# Pairing a minibinder with a strand of a Brevibacterium amidohydrolase

A valine in a β-strand of the target, an amidohydrolase family protein from Brevibacterium, lay at the heart of this site, with leucines and tyrosines of a 63-residue minibinder gathered around it. All structures and binding outcomes here were predicted computationally, not measured.

Target, possibly a single domain: MTALRNVHIVDADHTKDEELVDVEFADTITSIRPVAEPDVETARFLVPGLIDTHVHLGERERLVTALNSGLTTVVELGTHPDSLVEEFRADDELPTILSAGSAASAPGSTQIEMMGFPKESGVSDPADAERFLDWRVENGSDLIKIIAEDPAATEAPALSHGWRNRAPSSLRRS

Starting binder: MDDEIEAVRIIGFDFLLLGPKAYEIYQAALKAARERAKKNGDESEFEFSESFSIISEEMAKLQ

This is the structural model for those sequences.
Amino acid sequence: MTALRNVHIVDADHTKDEELVDVEFADTITSIRPVAEPDVETARFLVPGLIDTHVHLGERERLVTALNSGLTTVVELGTHPDSLVEEFRADDELPTILSAGSAASAPGSTQIEMMGFPKESGVSDPADAERFLDWRVENGSDLIKIIAEDPAATEAPALSHGWRNRAPSSLRRS
Amino acid sequence: MDDEIEAVRIIGFDFLLLGPKAYEIYQAALKAARERAKKNGDESEFEFSESFSIISEEMAKLQ
């Protein structure tokens, strides 16, 4: 059970609630209560975390710096193998990582033949798109990236997971 | 030195707990990001695009 005292809540539209509250939470918020003696001068601001929608999983220290600067979530759009994404996601000192993993492309595309993406990332027709989606979901992807070099490739934006937050963790810099 | 920026993780959401200096920077950077999104005609990008680097870089100066 954790408590944040004397805070303004800022919503997803970035609108500040002028009422000062205490917020208690564990995995989820368990109470929000008006402060009996509000103190505007010491008030803090609980705001949505920042998201970087296009990163490459490279040097760990750059992601640590990103978290320290308010980037609580990052989105990667083209990493292979999936085990590399898993390694970064397991690191509690990094932002939450949302991952597309291997991008869909035409069979025989540059991505597969030259850039090292696996043959499973080739999508040849709409029926094959379901196999690709299942493969990405099974291997931890949160979204789909499509490289539209082949008109037969699926451009569907849908993922079974979509954009979502991860479960809470003890993400404090200590 | 104030702890102006603290990440707070609650299931389903990631949050920041900001002091007043960091919050002023956050608001100014949001304004810049919204202006950039308006120029590009895609307001959905102001929260997720390259404008995010503006917010992060300005808040990092408090470190």

That valine was target V47. The binder's second strand paired with target F45, V47 and G49, its first strand lay against target F25, and its two helices covered neighbouring surfaces. Each step was compared with the incumbent, the best design up to then. Residues belong to the binder unless assigned to the target.

## Step 1: I11D

Loop residue I11 rested against target D27, and their backbones were hydrogen-bonded. With aspartate, predicted binding was stronger, and the substitution was kept. D11 preserved the backbone bond and leaned on target T28. A polar side chain may suit this loop better, although the pose also shifted, leaving the cause uncertain.

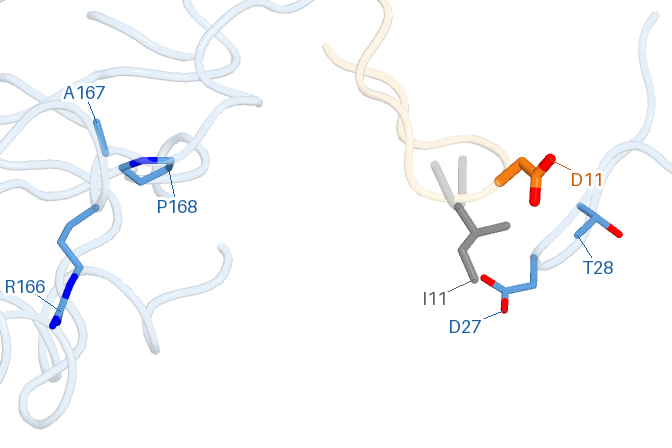
I11D near target D27 and T28, with the old side chain gray, the new one orange and target residues blue. Throughout, dashed lines are the polar contacts of just the one model drawn; the text follows the consensus of the predictions, so the two can differ.

## Step 2: A7R

A7, in the first strand, only grazed target L67 and T72. Predicted affinity was essentially unchanged, so the incumbent stayed. The arginine hydrogen-bonded to the backbone of target D92 and L94, perhaps gaining no more than it cost to immobilize a flexible side chain.

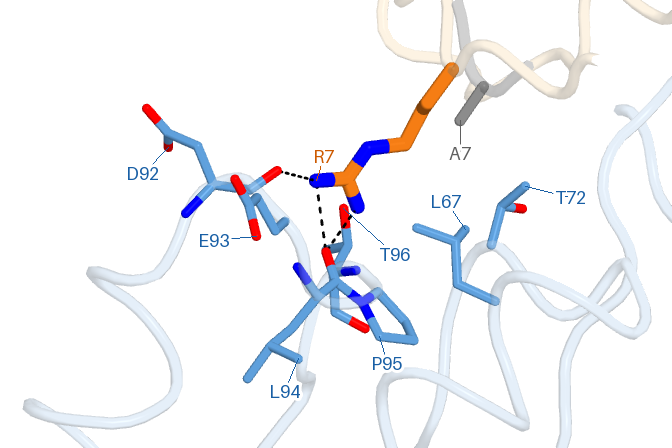
A7R among target L67, T72, D92 and L94.

## Step 3: A7R, S51A, F52S

A7R returned alongside two substitutions in the second helix, where S51 had no lasting contact and F52 lay against target I51. The modelled interaction got stronger, and all three were carried forward.

R7 regained those backbone bonds and pressed against target L67 and T72, while A51 made no stable contact. S52 touched target L50 and hydrogen-bonded to the backbone of target I51, and F48 gained target H14 and L50. Removing the bulky ring may have let the helix settle, but no substitution was isolated as the cause.

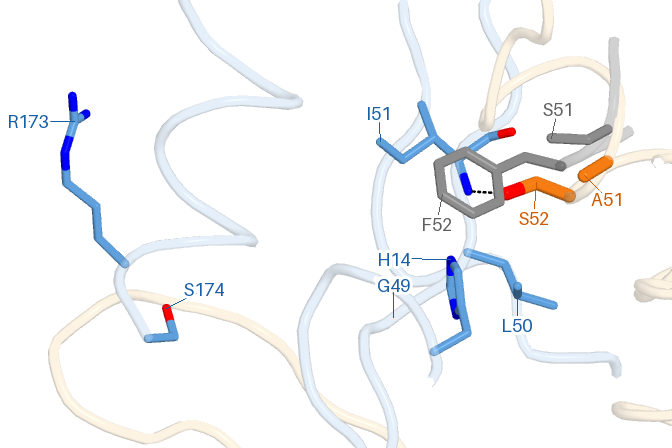
F52S and S51A near target L50 and I51.

## Step 4: D3T, S49R, S56D

Loop residue D3 had no lasting contact. In the second helix, S49 touched target T53, and S56 touched target S69 and L71. The combination was predicted to stabilize the complex and became the incumbent.

R49 formed a salt bridge with target D52 and a hydrogen bond to the backbone of target H54. T3 stayed free, and D56 only brushed the surface. S52 now bonded to the backbone of target S69, and Y26 to that of target P48. Charge pairing was a plausible contributor, though inseparable from the other changes.

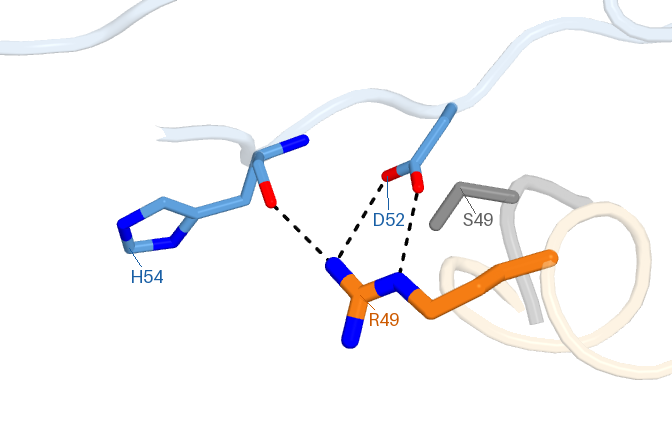
S49R beside target D52 and H54, with the old binder laid onto the new pose.

## Step 5: L17D, S53E, D56A

L17, in the second strand, lay against target R44. S53 was free, and D56 skimmed target T65 and S69. Predicted affinity was lower, and the set was dropped. D17 made a salt bridge with target R44, while E53 and A56 grazed target R62. However, the pose shifted and R49 lost its own bridge, so the new ion pair may not have repaid the rearrangement.

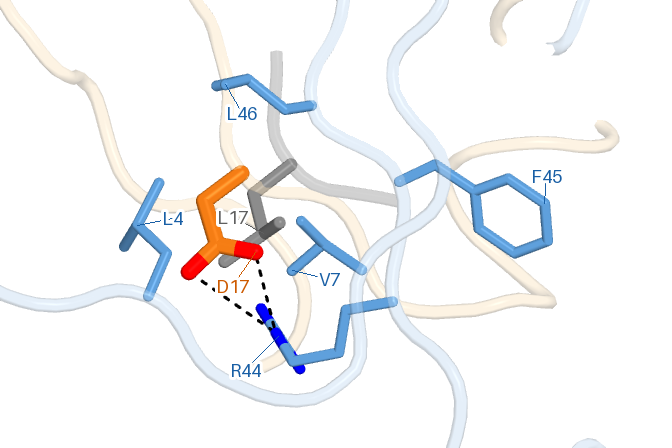
L17D near target R44 and L46.

## Step 6: A28E, F46Y, I54L

Of these helical residues, only F46 reached the target, brushing its H54. The variant was level with the incumbent by the computed score and was not adopted. None of the new side chains held a contact, which probably explained the tolerance.

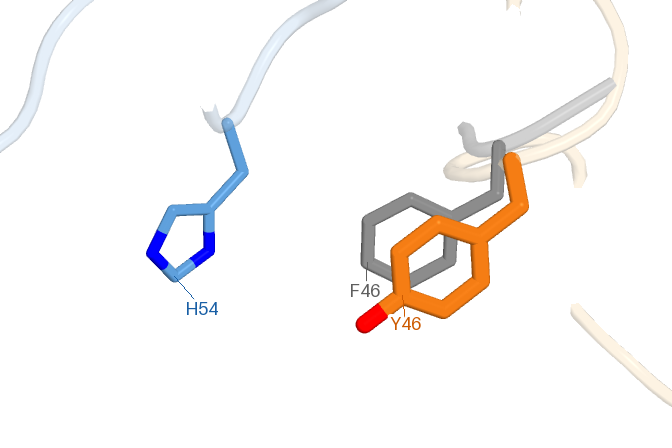
F46Y near target H54.

## Step 7: K39E

K39, in the first helix, had no persistent contact with the target. Reversing its charge left predicted binding much as before, and lysine stayed. E39 was likewise away from the interface.

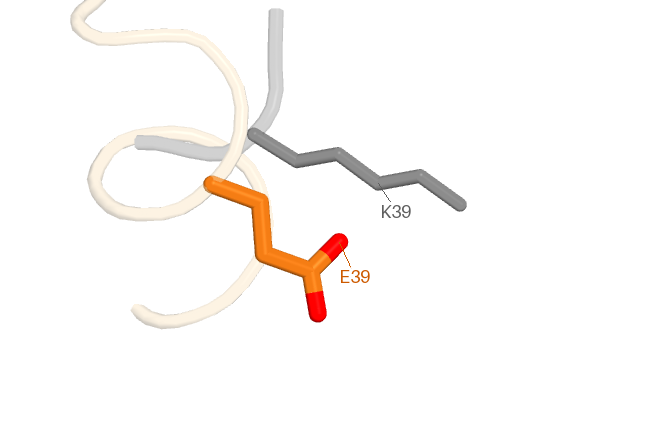
K39E, with no target residue close enough to draw.

## Step 8: F46E, F48E, R49M

F46 grazed target H54, F48 covered target L50 and I51, and R49 bridged to target D52. The modelled interaction hardly changed, and the incumbent stood.

E46 was free. E48 still touched target L50 and bonded to the backbone of target I51, while M49 rested on target D52 without a charge pair. Either the salt bridge mattered less than it appeared to, or the other substitutions compensated.

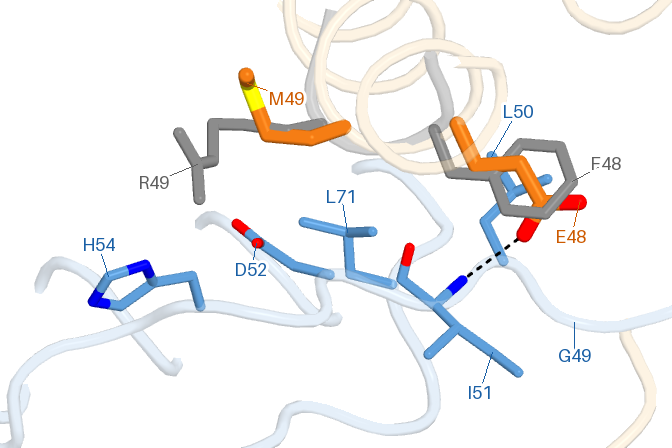
F48E and R49M near target L50, I51 and D52.

## Step 9: L16Q, L30F, F46I

L16, in the paired strand, nestled among target V47, G49, G70 and T72. L30 touched target H14, and F46 skimmed target H54. Predicted binding was far weaker, and all three were discarded.

Q16 kept the backbone pairing but no longer packed against target V47 or G49. F30 added target L50, and I46 was free. A polar amide in a largely nonpolar niche was a likely cost, though the bulkier F30 could have contributed.

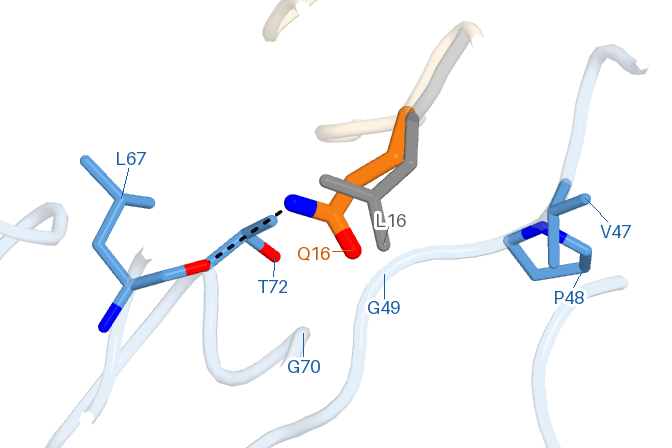
L16Q among target V47, G49, G70 and T72.

## Step 10: S52D

S52 bonded to the backbone of target S69 and sat against target S69 and L71. Aspartate was predicted to destabilize the complex, so serine remained. Binder D52 gave up those contacts and came close to the target's own D52. Despite a backbone-mediated hydrogen bond between them, repulsion between the carboxylates probably hurt.

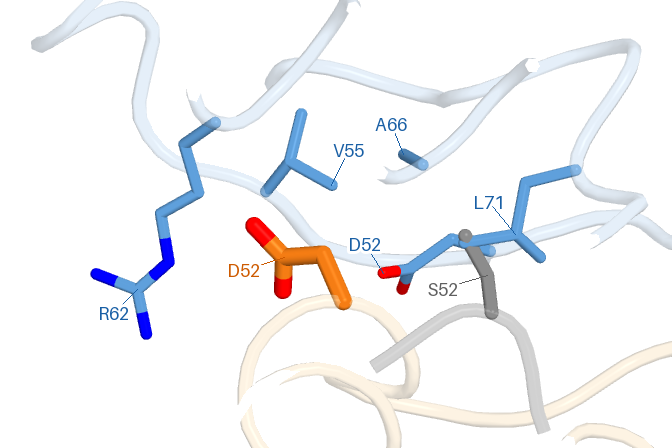
S52D near target D52 and L71, with the old binder laid onto the new pose.

## Step 11: L16Y, L18A, F48L

L16 and L18 both lay against target V47, and F48 against target L50 and I51. The variant was greatly inferior by the computed score and was set aside.

Y16 kept the leucine's partners, and L48 added target D52. A18 held its backbone bond to target F45 but lost target V47, while S52 lost target S69. Lost nonpolar cover or crowding by the tyrosine could each have been responsible.

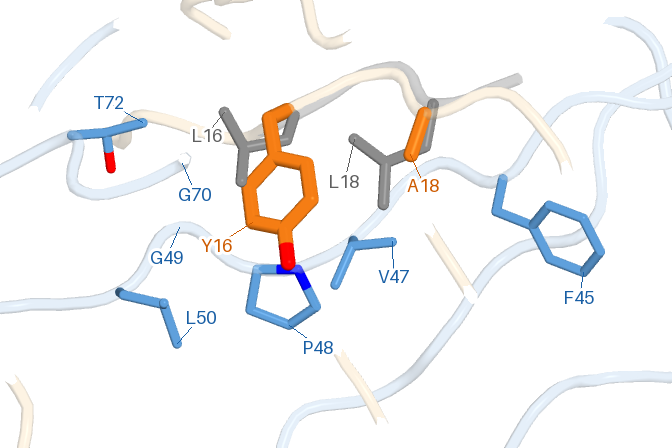
L16Y and L18A near target F45, V47 and G49.

## Step 12: V8E, F15L, P20M

V8 rested on target F25, and F15 on target L46 and V47. P20, in the first helix, brushed target E41, A43 and F45. Predicted affinity fell steeply, and the incumbent was retained. The variant could not be placed reliably, so its contacts were unknown. Putting a charge against a phenylalanine while shrinking F15 may have undermined the hydrophobic packing.

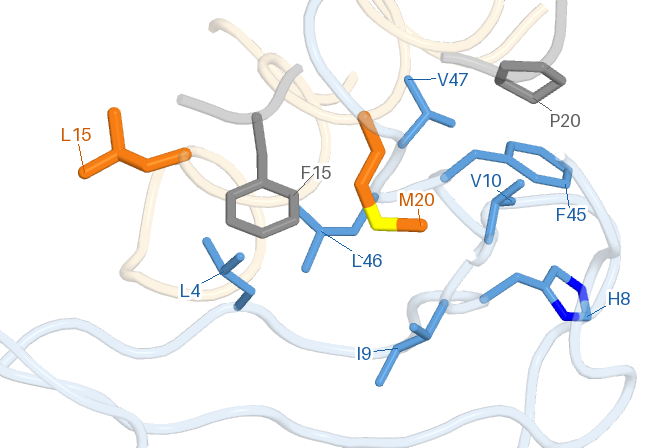
F15L and P20M near target F45, L46 and V47, with the variant laid onto the earlier design's pose.

## Step 13: L17Q, E45D, D56N

L17 touched target R44. In the second helix, E45 grazed target T53, and D56 grazed target T65 and S69. Predicted binding was about the same, and nothing was carried forward.

Q17 hydrogen-bonded to target R44, D45 made a backbone-mediated bond to target H14, and N56 bonded to the backbone of target R62. The pose shifted and D14 lost its bond to target T96, so gains and losses may have cancelled.

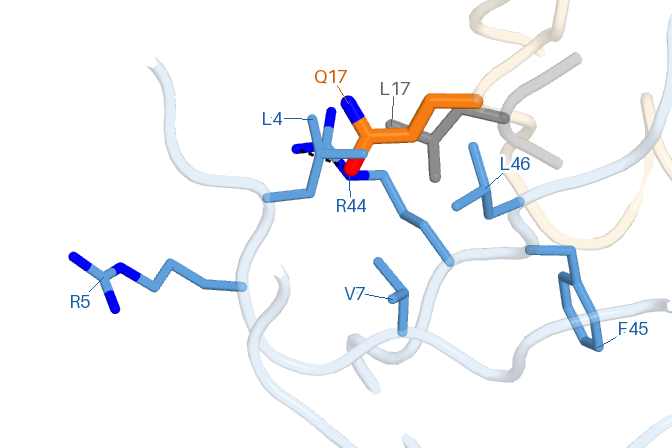
L17Q beside target R44.

## Step 14: I5L, L16I, L30V

I5, in the first strand, skimmed target N68. L16 occupied its niche by target V47, and L30 touched target H14. The modelled interaction got weaker, and the set was rejected. I16 and V30 kept their predecessors' partners, and L5 remained peripheral. The contacts explained little, although β-branched side chains may have fitted less comfortably.

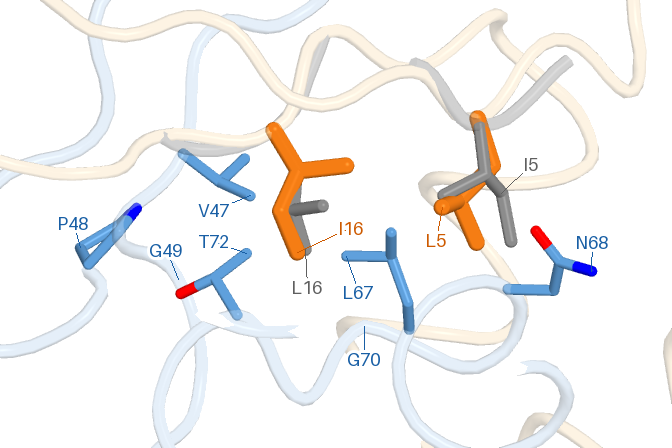
L16I and I5L near target V47, G49, N68 and T72.

## Step 15: F15Y, E45Q, A51S

F15 lay across target L46 and V47, E45 brushed target T53, and A51 brushed target L50. This variant was inferior by the computed score, leaving the incumbent in place.

Y15 exchanged target L46 for target P48, Q45 grazed target H54, and S51 was free. The pose shifted, and S52 lost its bond to target S69. The added hydroxyl at position 15 may have disturbed the fit, but it was not tested alone.

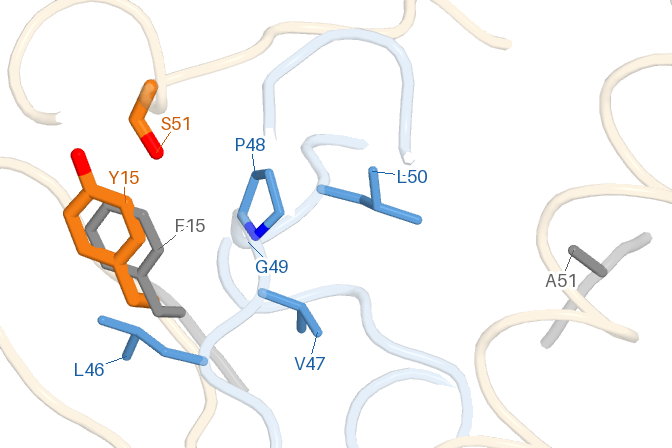
F15Y and A51S near target L46, V47, P48 and L50.

## Step 16: Y23I, F48I, I55N

Y23, in the first helix, spanned target V10, K16, F45 and V47. F48 covered target L50 and I51, and I55 touched target S69. Predicted affinity was much lower, and the substitutions were not kept.

I23 retained only target F45, I48 moved to target A12, P48 and L50, and N55 lost contact. The pose shifted, and the R49 salt bridge disappeared. Loss of the tyrosine's broad coverage was a likely cause, though not an isolated one.

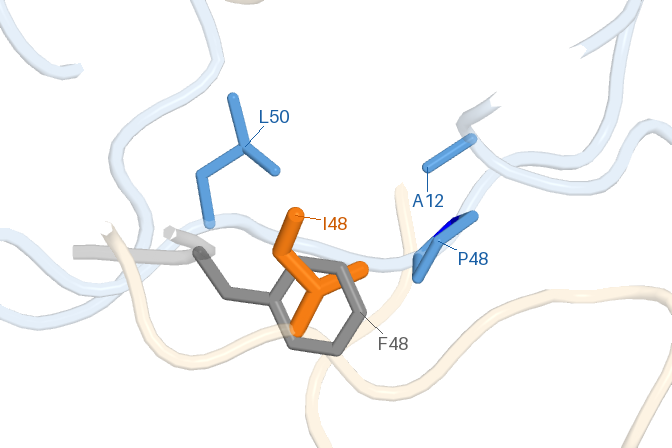
F48I near target A12, P48 and L50, with the old binder laid onto the new pose.

## What this target wants from a binder

The best design came from step 4 and carried D3T, A7R, I11D, S49R, S51A, F52S and S56D. Its predicted binding was far stronger than the starting binder's, with a confidently modelled interface.

Final binder: MDTEIERVRIDGFDFLLLGPKAYEIYQAALKAARERAKKNGDESEFEFREASSIIDEEMAKLQ

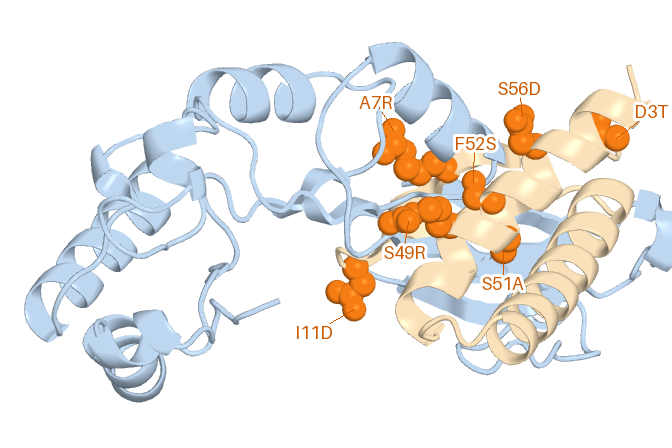
The final complex, with the target pale blue, the binder pale orange and side chains that differ from the start as orange spheres.

The predictions favored pairing the backbone of D14, L16 and L18 with target G49, V47 and F45. Around that pairing they favored nonpolar and aromatic cover: F15, L16, L18 and Y23 near target V47, and V8 against target F25. Every variant that altered these side chains had weaker predicted binding, although each carried other substitutions too.

At the margins, the predictions favored aspartate over isoleucine at 11 and a small, neutral serine at 52. Arginines at 7 and 49 made polar contacts, but neither was shown to be essential, and positions away from the interface, such as 28, 39 and 54, tolerated change. The predictions argued against placing an acid near target D52 at position 52, and against shrinking or polarizing the side chains around target V47.